# Designing a minibinder against a bacterial DUF1643 protein

The target is a DUF1643 domain-containing protein from bacteria.

Target sequence: MVVTKKKENKMEKGAILSDNRQYRYCLWRIWDNKKSLVMFIGLNPSTADENHDDRTIKRCIGFAKEWGYGGIYMTNLFAYRSTSPKNLYEVVSPIGDNNDRFISEYADRCKLIIACWGNHGRYLDRSLEVKKLINNLYCLELNNSGEPKHPLYVRKDQQITKFN

Starting binder sequence: SLSDDELDKIAVLSTELAKILSNEQFEEIVKKFEKKNPGKKINYDIEKSSEKAERHSKARVLFPILYYLAEEIKEKNQ

Folding the sequences together gives this model.
Amino acid sequence: MVVTKKKENKMEKGAILSDNRQYRYCLWRIWDNKKSLVMFIGLNPSTADENHDDRTIKRCIGFAKEWGYGGIYMTNLFAYRSTSPKNLYEVVSPIGDNNDRFISEYADRCKLIIACWGNHGRYLDRSLEVKKLINNLYCLELNNSGEPKHPLYVRKDQQITKFN
Amino acid sequence: SLSDDELDKIAVLSTELAKILSNEQFEEIVKKFEKKNPGKKINYDIEKSSEKAERHSKARVLFPILYYLAEEIKEKNQ
């Protein structure tokens, strides 16, 4: 696994990816290390890496800043990087060998943990497994299924609620 | 093709079936699907490093099988 850390314009940025970069286990953006951190747990990584934000990361940063936090960690139910959730159903090991350990370890560094993985989080019991792994989960908004909505599908002024 | 809601239901069903099918039942389902659908490309490899990995591999194999079955049924009911 490759851990890459950078500082740019007073922001600490980084990510933990597999050697072939097909799995992303964690990504962070920290702009004020004197403030608390929030973790978002999504379905699976898309294009963002240690150097680049995607729309989801930018939205999560926006929420964290609005709530008064100093940074984010981004983790996922499945560490396999893809732009389409359908690819998860074709991959032999979509979760990644160490993914739950990364979720737990980085969750311990955060004051608030937001579930936002959508309906597909029920595949392979991942929603259930992570709800057991992390005792104090919140969400932005629930789908009709009871699964937590993706950050791009909620209003920017959305208030959090208890998930588990 | 199937809606997002239908895909979610298939994902749940594939996950649950992998928990309850015997190896014989699973292999019979695969054999029947392959015989009826020789042109479909599915990775049938099963990771046997752990019970959890094996169950996940079975769910991955079951998902496209259920997807194609659901598509076939939906077309016949139109």

All structures and changes in binding described here are computed predictions, unconfirmed by measurement.

## Helix 1 and the target's aromatic residues

If the binder is mutated from S to A at position 14, binding is likely to be better. S14, in helix 1, only grazes target Y123, and A14 has no lasting target contact. The contacts do not explain the gain, though alanine's preference for helices may help. This variant becomes the template, the best design so far, on which further mutations are made.

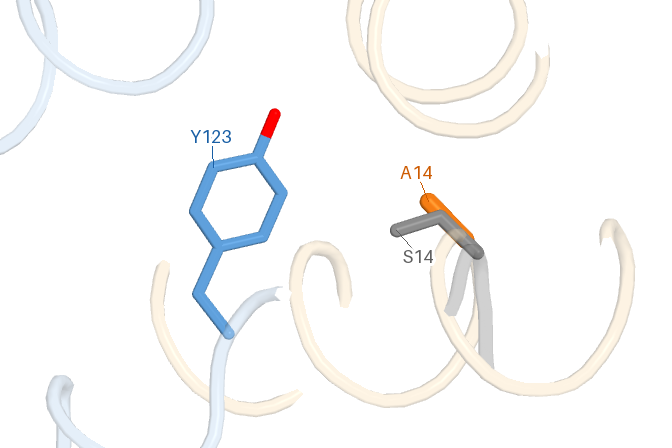
S to A at position 14 is shown with target Y123, with the old side chain gray, the new one orange and the target blue. These views use one predicted model apiece and draw its polar contacts as dashes; the description keeps to bonds found in a majority of the models.

The variant with D to T at position 4 is predicted to bind less strongly than the template. In helix 1, D4 both rests against target H120 and hydrogen-bonds to it. T4 keeps the packing but loses the bond, a plausible cause of the decline. Binder R60 also stops packing against target E90. D4 stays.

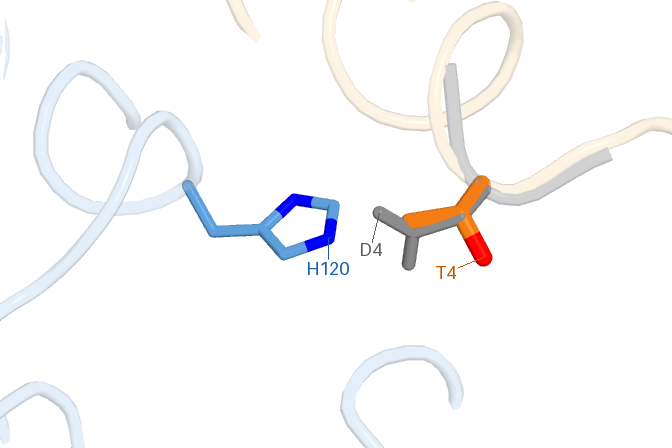
D to T at position 4 is shown with target H120.

After A to M at position 11 and K to Y at position 19, predicted binding is far worse than the template's. In helix 1, A11 sits against target Y89 and Y123, and K19 forms a salt bridge with target D125. The variant cannot be placed reliably on the target, so its contacts are unknown, and this pair alone cannot tell us which mutation is responsible. Neither is kept.

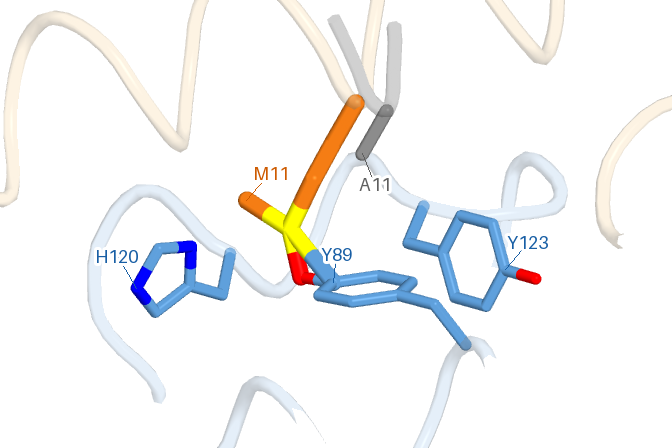
A to M at position 11 is shown with target Y89, H120 and Y123.

With A to L at position 11, the interaction is expected to be essentially unaffected. Leucine keeps alanine's contacts with target Y89 and Y123 and also reaches H120. Binder L7 and D8 now pack against that histidine while D4 ceases to, and binder F63 meets target E90. A larger side chain thus appears to fit without a net benefit, and the template keeps A11.

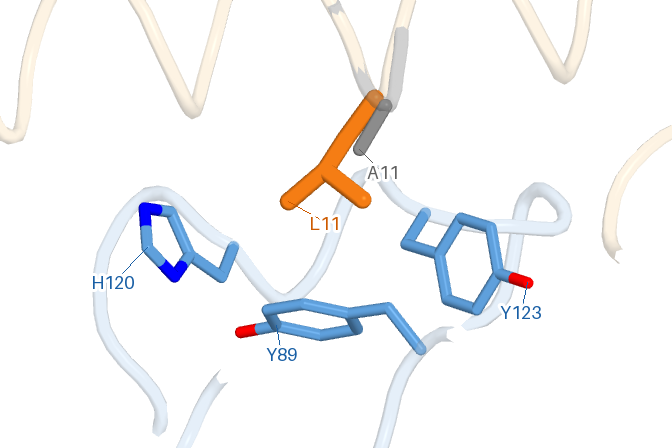
A to L at position 11 is shown with target Y89, H120 and Y123.

## Helices 1 and 3 around target Y89

In the modelled complex, the variant with E to Q at position 16 and F to W at position 63 binds less favorably than the template. Q16 removes a negative charge from helix 1 near target D125. In helix 3, F63 lies against target Y89, and the larger W63 also covers K86 and E90. Binder H56 gains a hydrogen bond to the backbone of target L124, but binder R60 loses its packing against target E90 and V91. Tryptophan may crowd R60, although the mutations' effects cannot be separated. Both are dropped.

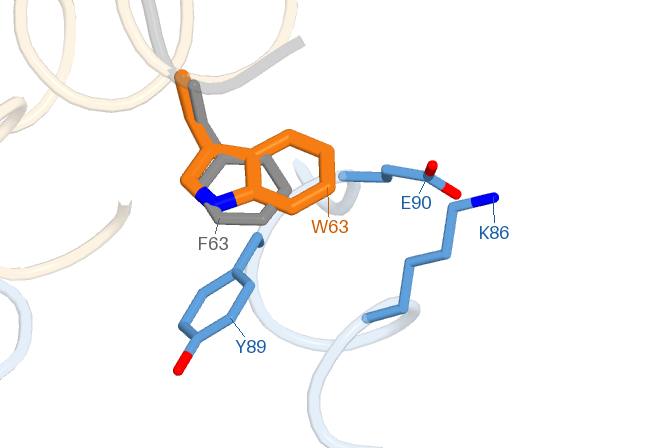
F to W at position 63 is shown with target K86, Y89 and E90.

According to the structural model, A to M at position 11 on its own greatly decreases binding. Like leucine, methionine adds target H120 to the contacts with Y89 and Y123. Here, however, binder D4 loses its hydrogen bond to H120 as well as its packing, and binder Y67 leaves target K86. Since leucine is tolerated, the trouble may be methionine's longer reach more than its bulk. This mutation could also account for the earlier result when paired with K to Y at position 19. A11 stays.

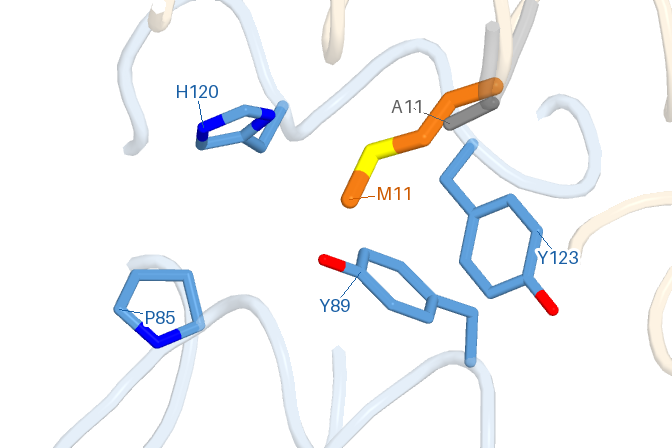
A to M at position 11 is shown with target P85, Y89, H120 and Y123.

## Helix 2 and the N-terminus

If I to L at position 29 is introduced, binding is likely to be poorer. Neither side chain at this helix 2 position holds a contact with the target. Elsewhere, binder L7 takes the place of Y67 against target K86, and binder R60 slips off target E90. Altered packing within the binder may be shifting its binding face. The template keeps I29.

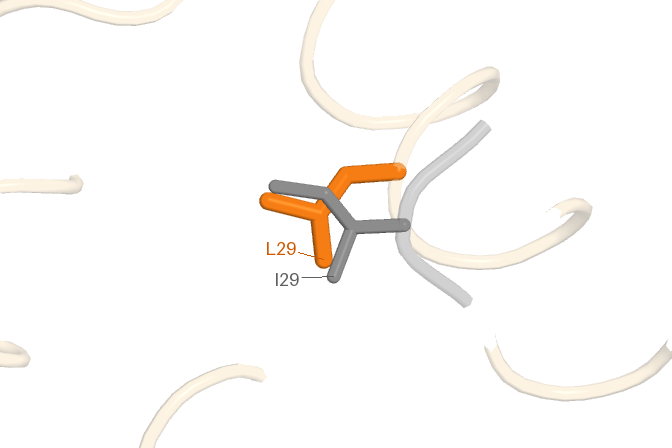
I to L at position 29 is shown, with no target residue near enough to draw.

The variant with S to N at position 1 is predicted to bind about as strongly as the template. Both residues are polar, and neither engages the target steadily from this terminal loop, which fits the neutral result. S1 stays.

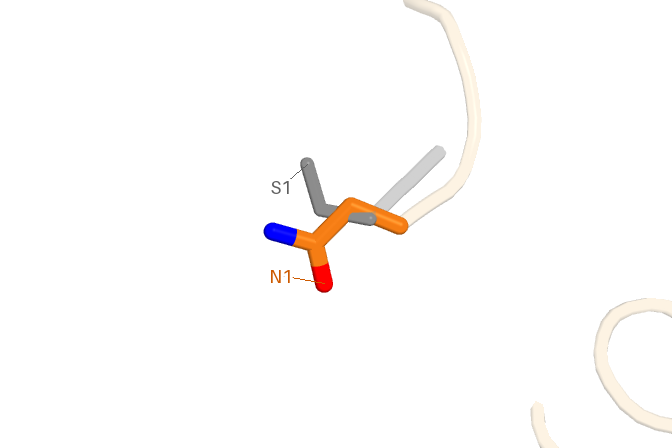
S to N at position 1 is shown, with no target residue close by.

## The binding face along helices 1 and 3

Predicted binding after Y to R at position 67 is far worse than the template's. Y67, in helix 3, lies against target K86, whereas R67 forms a salt bridge with target E90. Binder L7, D8 and H56 gain contacts, but D4 loses its hold on target H120 and binder K52 loses its salt bridge with target E129. The new ion pair seems to come at the cost of interactions across the interface. Y67 stays.

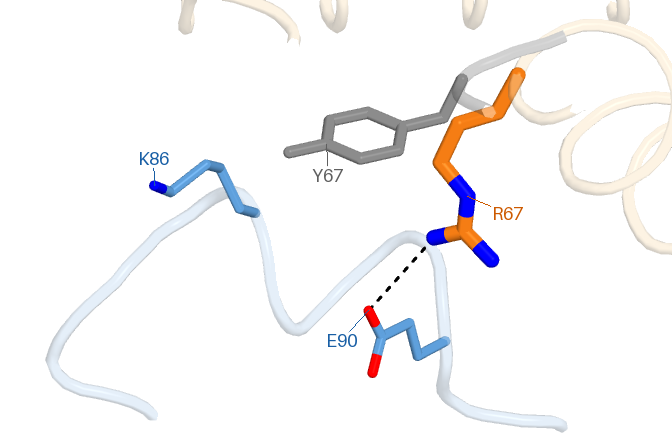
Y to R at position 67 is shown with target K86 and E90.

With D to L at position 8 and H to V at position 56, the interaction is expected to be favored. In helix 1, D8 touches target N119 and forms a salt bridge with R122. L8 gives up the bridge and packs against both N119 and H120. In helix 3, V56 preserves the histidine's contact with target L124.

Binder R60 trades its packing against target E90 and V91 for a hydrogen bond to the E90 backbone. Binder F63 also reaches E90, while binder K52 comes near the like charge of target R126. Better nonpolar packing may explain the gain, but neither mutation can be credited alone. This variant becomes the template.

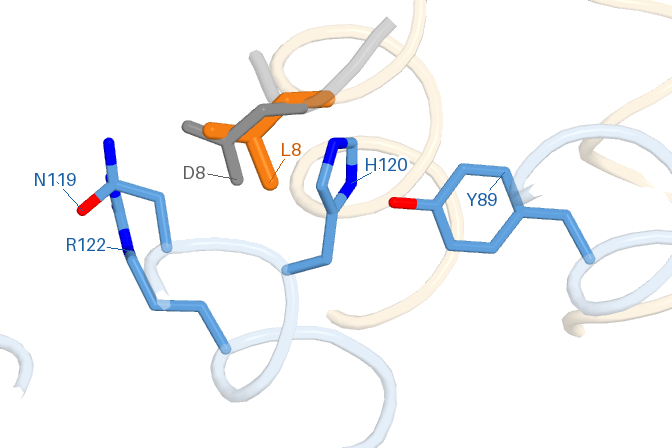
D to L at position 8 is shown with target Y89, N119, H120 and R122.

In the computed comparison, the variant with A to N at position 11 and V to D at position 56 binds far less favorably than the template. A11 faces target Y89 and Y123, and V56 faces target L124. No dependable arrangement of the new complex emerges. Burying polar or charged groups against these largely nonpolar partners is probably costly, though either mutation could dominate. Both are discarded.

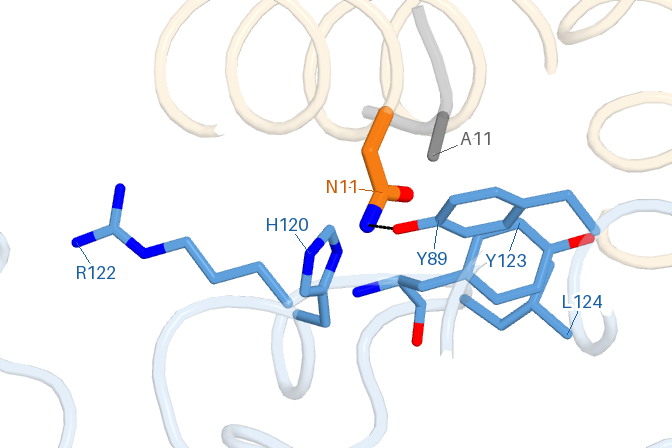
A to N at position 11 is shown with target Y89, H120, R122, Y123 and L124.

## Contacts near target K86 to V92

According to the structural model, D to N at position 4 together with R to A at position 60 decreases binding. N4 loses the hydrogen bond to target H120 and only brushes that residue and P85. In helix 3, A60 still touches target V92 but lacks arginine's bond to the E90 backbone. Binder P64 also leaves E90, while V56 gains target P94. Either lost hydrogen bond could matter, and the template is unchanged.

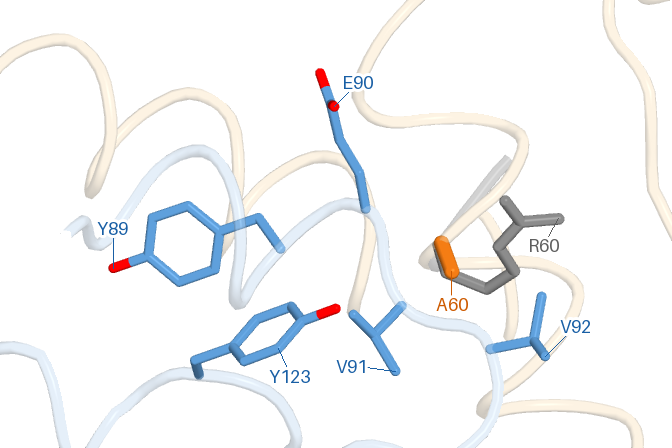
R to A at position 60 is shown with target Y89, E90, V91, V92 and Y123.

If L to F at position 7 and Y to F at position 67 are made together, binding is likely to be much poorer. L7, in helix 1, only skims target Y89, while F7 presses against both Y89 and K86. F67 loses the tyrosine's contact with K86. The hydrogen bonds from binder D4 and R60 disappear, as does the contact of binder F63 with target E90. The added ring, the missing hydroxyl or both may unsettle the interface. Neither mutation is kept.

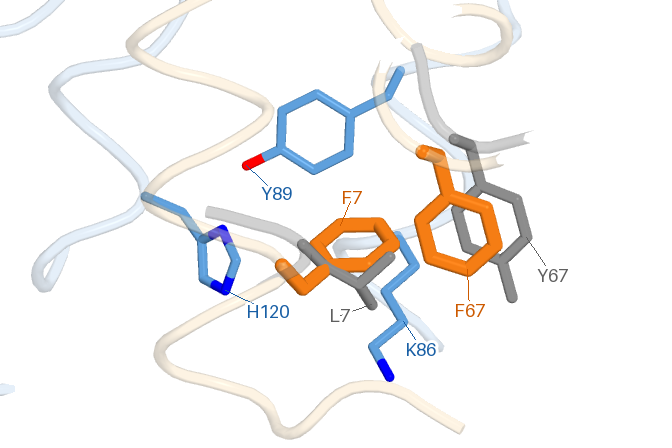
L to F at position 7 and Y to F at position 67 are shown with target K86, Y89 and H120.

The variant with L to I at position 7 is predicted to bind about as strongly as the template. I7 sits more firmly against target Y89, and binder R60 regains its packing against target E90 and V91. These added contacts bring no clear advantage, so L7 stays.

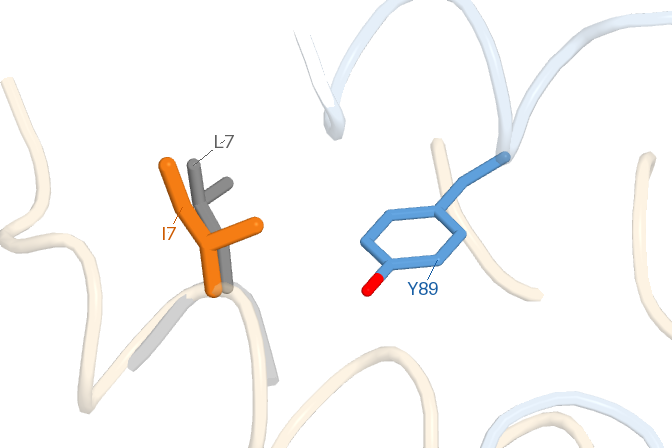
L to I at position 7 is shown with target Y89.

After L to M at position 7 and R to Q at position 60, predicted binding is far worse than the template's. M7 extends to target K86 and Y89. Q60 still touches target V92, but bonds to the backbone of V91 and V92 instead of E90. Binder F63 and P64 lose contact with E90, and D4 loses its bond to target H120. The new contacts apparently cannot offset these losses, which cannot be assigned to either mutation alone. Both are dropped.

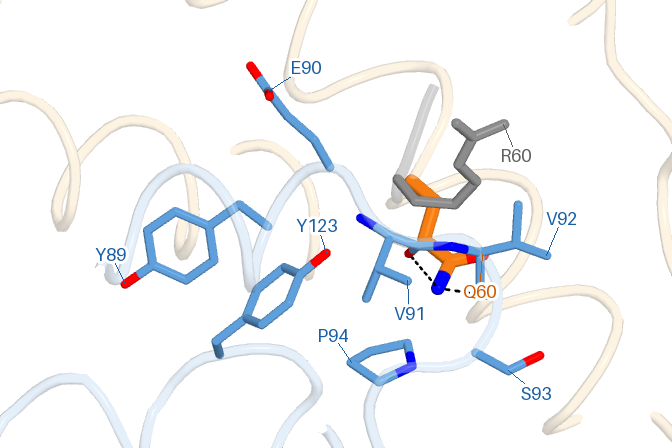
R to Q at position 60 is shown with target residues including E90, V91 and V92.

## The interface as a whole

The best design carries S to A at position 14, D to L at position 8 and H to V at position 56. It is predicted to bind far better than the starting binder.

Final binder sequence: SLSDDELLKIAVLATELAKILSNEQFEEIVKKFEKKNPGKKINYDIEKSSEKAERVSKARVLFPILYYLAEEIKEKNQ

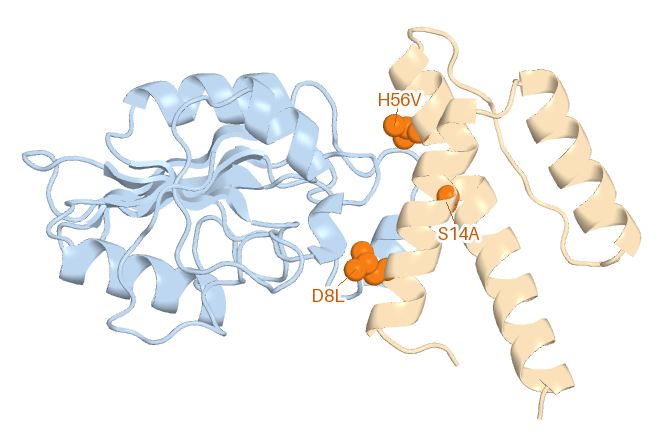
The final complex is shown with the target pale blue, the binder pale orange and the side chains that differ from the start as orange spheres.

The predictions favor a binder that meets this target with helices 1 and 3. In helix 1, they favor aspartate at position 4, hydrogen-bonded to target H120: every variant seen to lose that bond fares worse. Alanine suits position 14 and is enough at position 11, against target Y89 and Y123, where leucine is also tolerated. Nonpolar L8 and V56 are favored as a pair, facing target N119 and H120 and target L124 respectively.

In helix 3, the favored design bonds R60 to the backbone of target E90 and lays the aromatic F63 and Y67 over the patch formed by target K86, Y89 and E90. Binder T15 bonds to the backbone of target L124, and binder K19 and K52 pair with target D125 and E129, though no variant isolates their contributions.

The predictions argue against threonine at binder position 4, methionine at 11, leucine at 29 and arginine at 67. On the weaker evidence of paired mutations, they also discourage polar residues at 11 and 56, tryptophan at 63, phenylalanine or methionine at 7, and replacing R60. Overall, they favor preserving the hydrogen bond to target H120 over adding contacts at its expense.